A tryptophan on a β-strand, close to a short helix and a loop bearing isoleucine and proline, marks the site considered here on thiopurine S-methyltransferase from Gammaproteobacteria. The binder is a helical minibinder of 67 residues.

Target sequence: MDAQFWHDRWLANQIGFHQSDVNNYLQQYSAQWQLEKGQVIFVPLCGKSLDMLWLLDQGYRVIGIELSAIAVESFFVENKLIPTIRHEGHFTRWMLDELEIWCGDFFDLDPELLPTVHAVYDRAALIALPPEMRPRYQQHLARFLTQGAKELLITLDYPQSLISGPPFAVAEKEVLTLCETQFTVESLSRIELACDNGKFRQAGVQQWTEQVFLLTRL

Starting binder sequence: QRERERLEEQIYDLLYELLDRLIAEEDEETGQVIRSYFMQLLRALAERDSIEGYRAVIAAVREWLAQ

Backbone model:
Amino acid sequence: MDAQFWHDRWLANQIGFHQSDVNNYLQQYSAQWQLEKGQVIFVPLCGKSLDMLWLLDQGYRVIGIELSAIAVESFFVENKLIPTIRHEGHFTRWMLDELEIWCGDFFDLDPELLPTVHAVYDRAALIALPPEMRPRYQQHLARFLTQGAKELLITLDYPQSLISGPPFAVAEKEVLTLCETQFTVESLSRIELACDNGKFRQAGVQQWTEQVFLLTRL
Amino acid sequence: QRERERLEEQIYDLLYELLDRLIAEEDEETGQVIRSYFMQLLRALAERDSIEGYRAVIAAVREWLAQ
Repeated sequence: MDAQFWHDRWLANQIGFHQSDVNNYLQQYSAQWQLEKGQVIFVPLCGKSLDMLWLLDQGYRVIGIELSAIAVESFFVENKLIPTIRHEGHFTRWMLDELEIWCGDFFDLDPELLPTVHAVYDRAALIALPPEMRPRYQQHLARFLTQGAKELLITLDYPQSLISGPPFAVAEKEVLTLCETQFTVESLSRIELACDNGKFRQAGVQQWTEQVFLLTRL
Repeated sequence: QRERERLEEQIYDLLYELLDRLIAEEDEETGQVIRSYFMQLLRALAERDSIEGYRAVIAAVREWLAQ
């Protein structure tokens, strides 16, 4: 498999637009995974995130899962990629070289159907879930990682009483509670920023906190 | 089963042809039409459309390309 293929695609996308769409924390902290090229990163609830293209450009294999068929379709159309599509039980698998996106319900995904996952990238996944779903989500996600494997987790915090979400506020104390039985938790960054979402600003959210964690599977 | 596989091969041929057109296309409105057909072909594959469904989307894309 040729890393030049993904590099060429990455360059073509930058020329076309969307250079600012790759998450800055991913770029800054992905080295904390301490992975070698060719290792597998799992991206839960991946949507049509351009972060997956950046990960491929870095030489990783990427496995995403996304419930929305429209989001998966849009990812391939917008990035001018032609996948092979195969059916696997309740899922469709959308494959192109080092990229594989499972379209279906994350809670129905059996870890045994995947190759060994070496790391997890959680952006916009945990914070997309209402409070009652988060414990089940994190417990299920932990099943995909072996001891010592790492997750990069990006969260958002703001006064939840001002607006219900999504994205939801998930404070550091809740991250610790969700993760403590299955992960060690290290805070890498905590930054308070002006809120740039119009709906949230209209609800009174002027500032919000973005936080980055490195979780290590016990 | 064999007919479905043959139609899926035709769908992939059209996807590659649409991609070549999209890369060369400078008109935004035409580009959006190409993207729409691209999405329709991908959806047919993902939903495992009937043989008639496959034939319908193939015919529509071919007709548009022939213009």

All structures and binding changes described here are a computational model's predictions, not experimental observations. Each step makes replacements in the baseline, the best binder so far, and is compared with it.

## Step 1: F38M and L42F

In the binder's second helix, Phe38 touches target Val77 and Ile82, while Leu42 touches target Pro83 and Trp94. Together, F38M and L42F are predicted to be strongly affinity-enhancing, and both enter the baseline. Met38 keeps only Val77, but Phe42 spans target Phe76, Val77, Ile82, Pro83 and Trp94. The ring plausibly fills this hydrophobic patch better, although neither replacement can be credited alone.

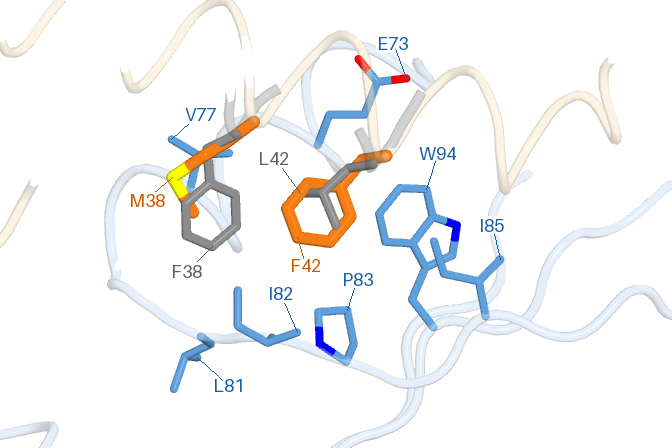
F38M and L42F, with old side chains in gray, new ones in orange, and target residues including Val77, Ile82, Pro83 and Trp94 in blue. Here and below, any dashes link polar atoms that lie close in one sampled model; a bond that most other predictions lack is treated as absent in the text.

## Step 2: M38A

Consider M38A, which shortens the binder side chain lying against target Val77. It worsens predicted binding, so Met38 stays. Alanine still reaches Val77, but binder Phe42 loses target Ile82, suggesting that methionine's bulk supports the surrounding packing.

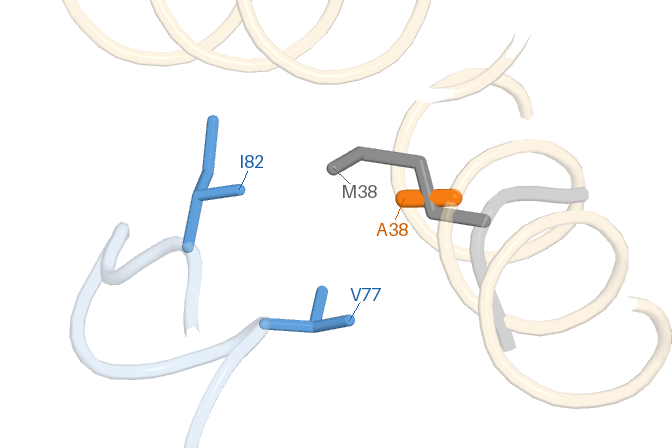
M38A with target Val77 and Ile82.

## Step 3: R43H

R43H removes a second-helix arginine that forms a salt bridge with target Glu73. The computed effect is favorable, and the replacement is kept. His43 rests against Glu73 and hydrogen-bonds to it. A shorter, less flexible side chain may engage the carboxylate at a lower entropic cost.

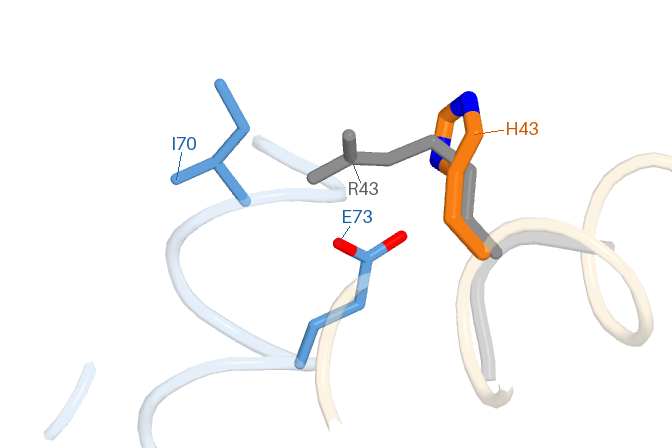
R43H with target Ile70 and Glu73.

## Step 4: L19I and A46P

Binder Leu19, in the first helix, contacts target Lys80 and Ile82. Binder Ala46, in the second, touches target Trp94 and hydrogen-bonds through its backbone to target His87. Engineered into the baseline, L19I and A46P greatly loosen predicted binding and are discarded. The variant cannot be placed reliably on the target. Proline may distort the helix, but its effect is not separable from that of isoleucine.

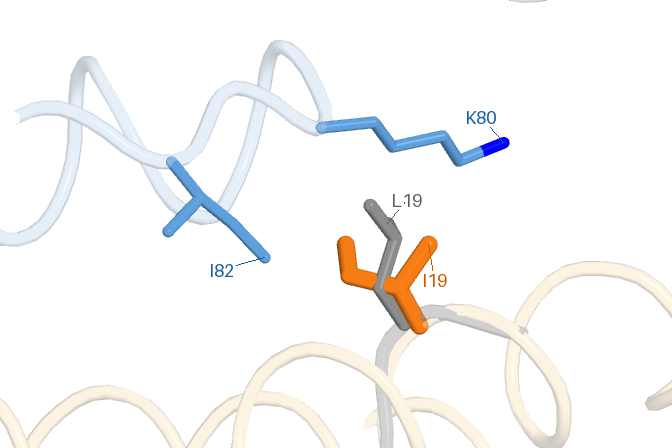
L19I, laid onto the earlier design's pose, with target Lys80 and Ile82.

## Step 5: A46H

A46H alone enlarges the same alanine beside target His87 and Trp94. It is likely a setback for modelled binding, and Ala46 remains. The binder adopts another pose, with His46 against target Trp10, perhaps because the original site has little room for a ring.

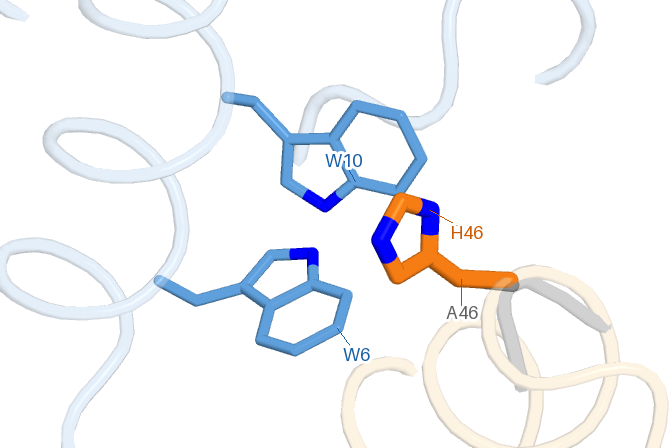
A46H with target Trp6 and Trp10, the old binder laid onto the new pose.

## Step 6: F42M and H43Y

Binder Phe42 covers the hydrophobic patch, and binder His43 bonds to target Glu73. The pair F42M and H43Y is predicted to be strongly affinity-reducing and is dropped. Met42 retains target Phe76, Val77 and Trp94 but loses Ile82 and Pro83, while Tyr43 only grazes Glu73. Binder Tyr12 and Met39 also lose target Ile82 and Ser74, respectively. Thinner packing and the missing hydrogen bond could both contribute.

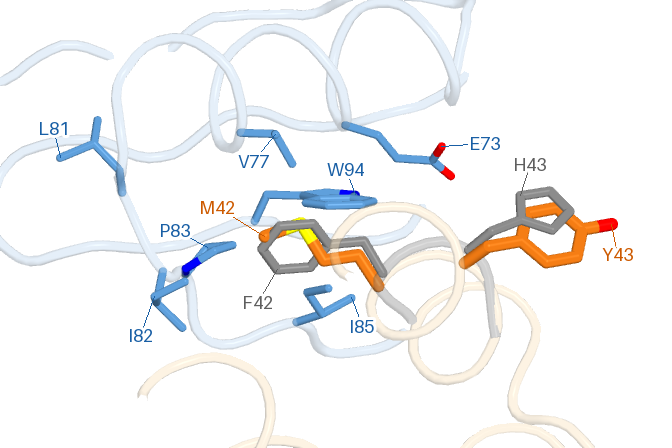
F42M and H43Y with target residues including Glu73, Val77, Ile82, Pro83 and Trp94.

## Step 7: L22R and R35L

Consider L22R and R35L, which alter a first-helix leucine touching target Lys80 and a second-helix arginine touching target Val77. They worsen predicted binding sharply, and the baseline stands. No dependable pose emerges, so contacts cannot explain the loss or assign it to either replacement.

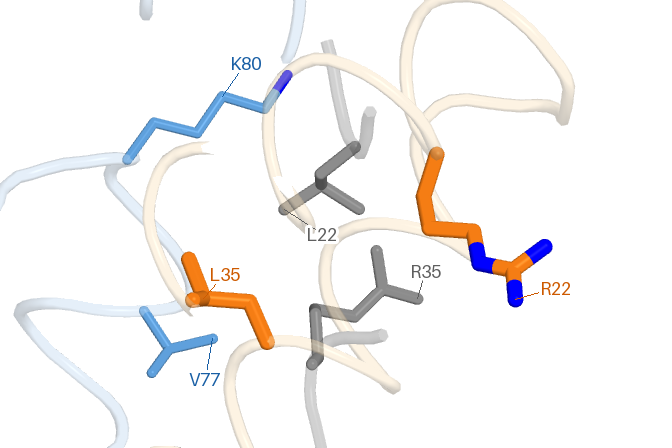
L22R and R35L, laid onto the earlier design's pose, with target Val77 and Lys80.

## Step 8: F42R and A46M

F42R and A46M replace the binder's ring on the hydrophobic patch and its alanine beside target His87 and Trp94. The computed effect is highly unfavorable, and neither is kept. The binding geometry is left uncertain. Burying a charge at position 42 and crowding position 46 are both plausible costs.

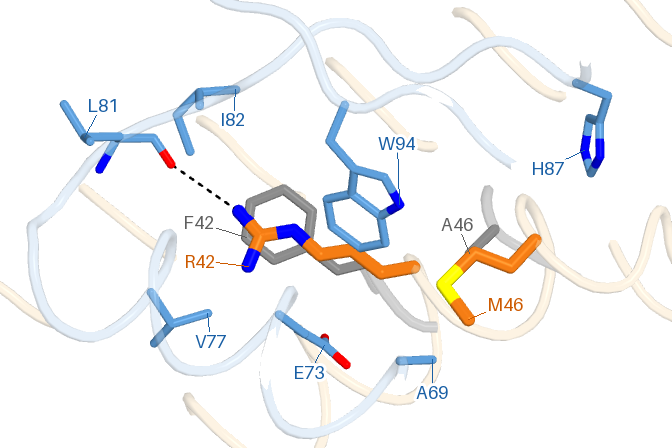
F42R and A46M with target residues including Val77, Ile82, His87 and Trp94.

## Step 9: Y16K

Tyr16, in the binder's first helix, lies against target Ile82. Introduced into the baseline, Y16K loosens predicted binding and is set aside. The binder sits differently, with Lys16 on target Val77. A positive charge may be poorly suited to the nonpolar surface of Ile82.

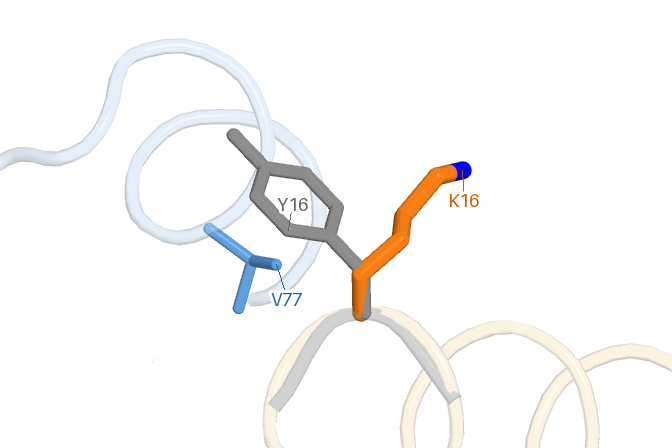
Y16K with target Val77, the old binder laid onto the new pose.

## Step 10: L19M

L19M exchanges the binder leucine on target Lys80 and Ile82 for an unbranched side chain. For modelled binding it is likely a wash, and the baseline is unchanged. Met19 keeps both contacts and adds target Leu81, while binder Phe42 loses Ile82. The gain and loss may offset each other.

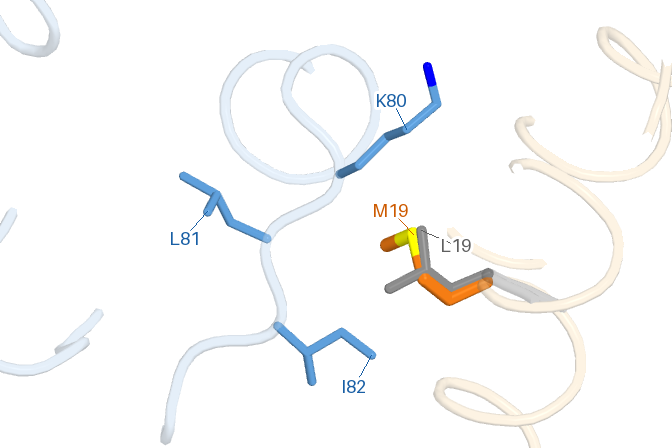
L19M with target Lys80, Leu81 and Ile82.

## Step 11: R35Q

R35Q removes the charge from a binder residue resting on target Val77. It is predicted to be affinity-neutral, so Arg35 stays. Glutamine makes the same contact, which probably depends on the methylene groups that both side chains share.

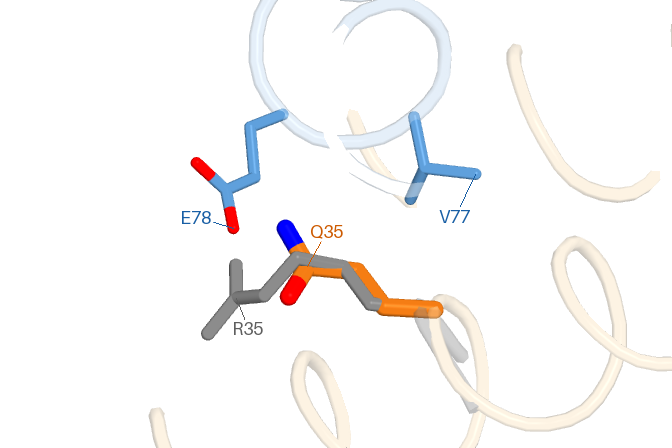
R35Q with target Val77 and Glu78.

## Step 12: Y12F

Tyr12, in the binder's first helix, touches target Ile82 and hydrogen-bonds to the target backbone at Pro83 and Ile85. Consider Y12F, which deletes only the hydroxyl. Predicted binding becomes far worse, and tyrosine is retained. Phe12 lies on target Lys80 and Ile82 without those bonds, while binder Leu15 loses Ile82 and binder Phe42 gains Ile85. The hydroxyl appears to hold the binder in register with the target strand.

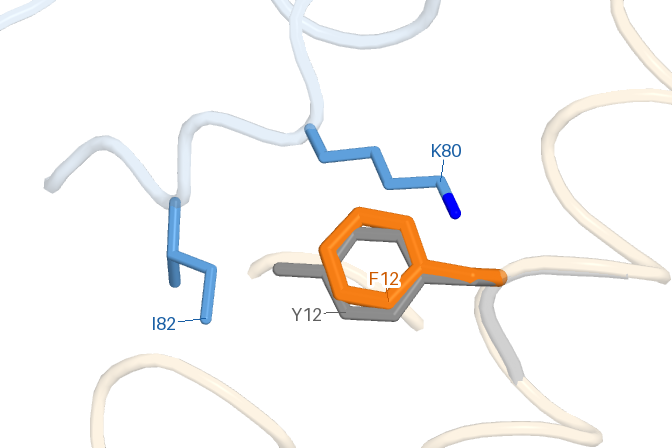
Y12F with target Lys80 and Ile82, the old binder laid onto the new pose.

## Step 13: Y12H

Y12H puts a smaller polar ring in place of the same backbone-bonded tyrosine. The computed effect is unfavorable, and Tyr12 again stays. His12 merely brushes target Ile82, Pro83 and Thr84. Although histidine can form hydrogen bonds, it is probably too short to reproduce those of tyrosine.

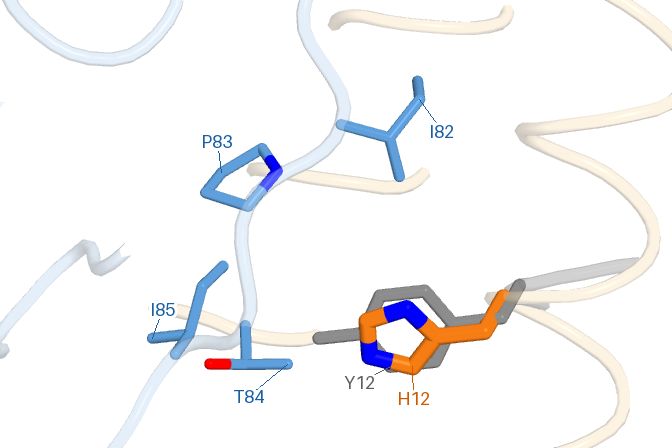
Y12H with target Ile82, Pro83, Thr84 and Ile85.

## Step 14: A46G and R48S

Binder Ala46 meets target His87 and Trp94, and Arg48, in the following binder loop, also leans on His87. Built into the baseline, A46G and R48S loosen predicted binding and are not kept. In the altered pose, Gly46 hardly reaches target Lys80 and Ser48 has no consistent partner. A more flexible helix end, lost packing around His87, or both may be responsible.

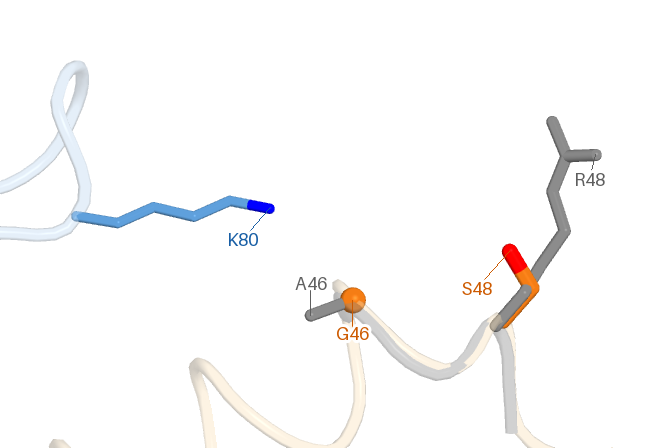
A46G and R48S with target Lys80, the old binder laid onto the new pose.

## Step 15: L19R

L19R places a charged side chain where binder leucine touches target Lys80 and Ile82. It is likely an improvement in modelled binding and joins the baseline. Arg19 keeps both contacts, binder Ile23 now reaches Lys80, and binder Tyr12 trades packing against Ile82 for target Thr84. Arginine's aliphatic stem may preserve packing while its tip stays solvated, but the contacts do not fully explain the gain.

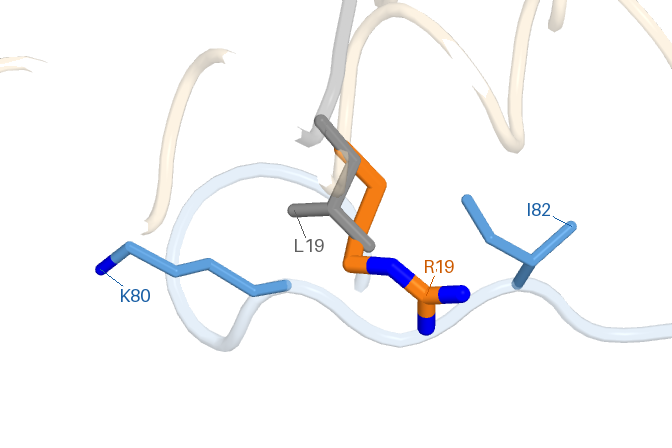
L19R with target Lys80 and Ile82.

## Step 16: Y16Q

Y16Q substitutes a neutral amide for the binder ring on target Ile82. It is predicted to be affinity-neutral and is not carried forward. Gln16 maintains the contact, so the ring seems dispensable, and the earlier loss with lysine may reflect its charge.

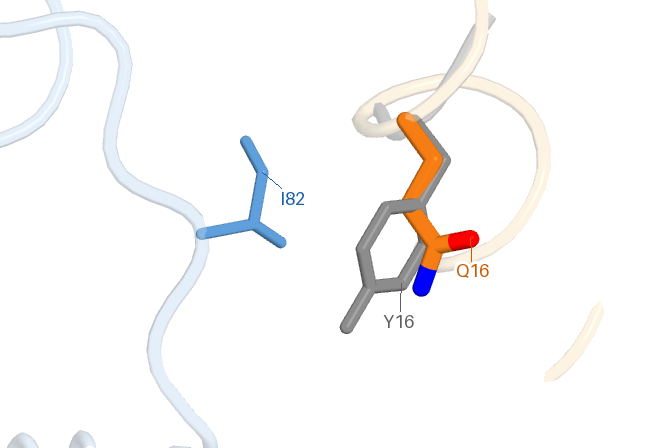
Y16Q with target Ile82.

## Step 17: M39Q

Consider M39Q, which replaces a second-helix methionine lying across target Glu73, Ser74 and Val77. It leaves predicted binding about the same, and Met39 stays. Gln39 loses Val77 but hydrogen-bonds to Glu73, Ser74 and the backbone of target Ile70. These bonds may only repay the cost of desolvation and lost nonpolar contact.

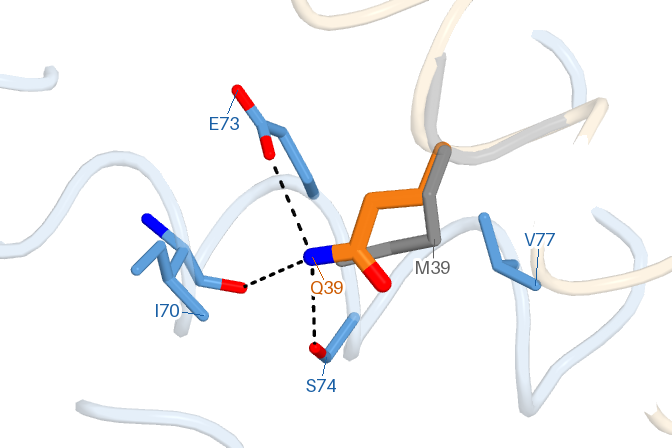
M39Q with target Ile70, Glu73, Ser74 and Val77.

## What the predictions favor

The best design carries L19R, F38M, L42F and R43H, and is predicted to bind far better than the start.

Final binder sequence: QRERERLEEQIYDLLYELRDRLIAEEDEETGQVIRSYMMQLFHALAERDSIEGYRAVIAAVREWLAQ

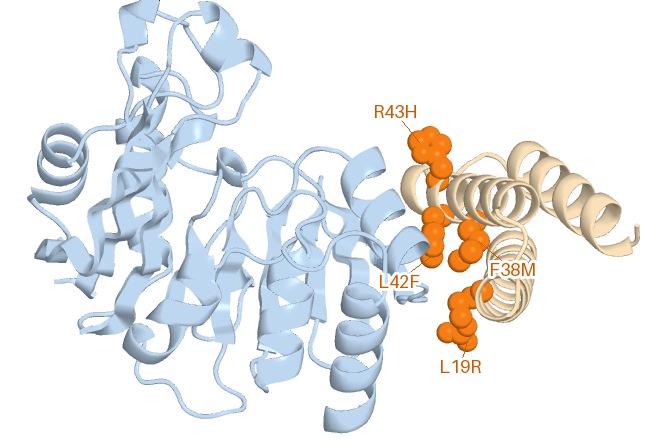
The final complex, with the target in pale blue, the binder in pale orange, and side chains that differ from the start as orange spheres.

The predictions favor a binder with tyrosine at position 12, its hydroxyl reaching the target backbone at Ile85. They also favor phenylalanine at 42, over the patch formed by target Phe76, Val77, Ile82, Pro83 and Trp94, although that evidence comes only from paired replacements. Around these, the preferred binder residues are methionine rather than alanine at 38, histidine at 43 facing target Glu73, alanine at 46 beside target His87 and Trp94, and arginine at 19 along target Lys80 and Ile82.

Binder positions 16, 35 and 39 each accept glutamine with little predicted change. The replacements to avoid are phenylalanine or histidine at 12, lysine at 16, alanine at 38 and histidine at 46. Every pair that removes Phe42 or Ala46 is also disfavored, as is L22R with R35L, though the share of each replacement in those losses is unresolved.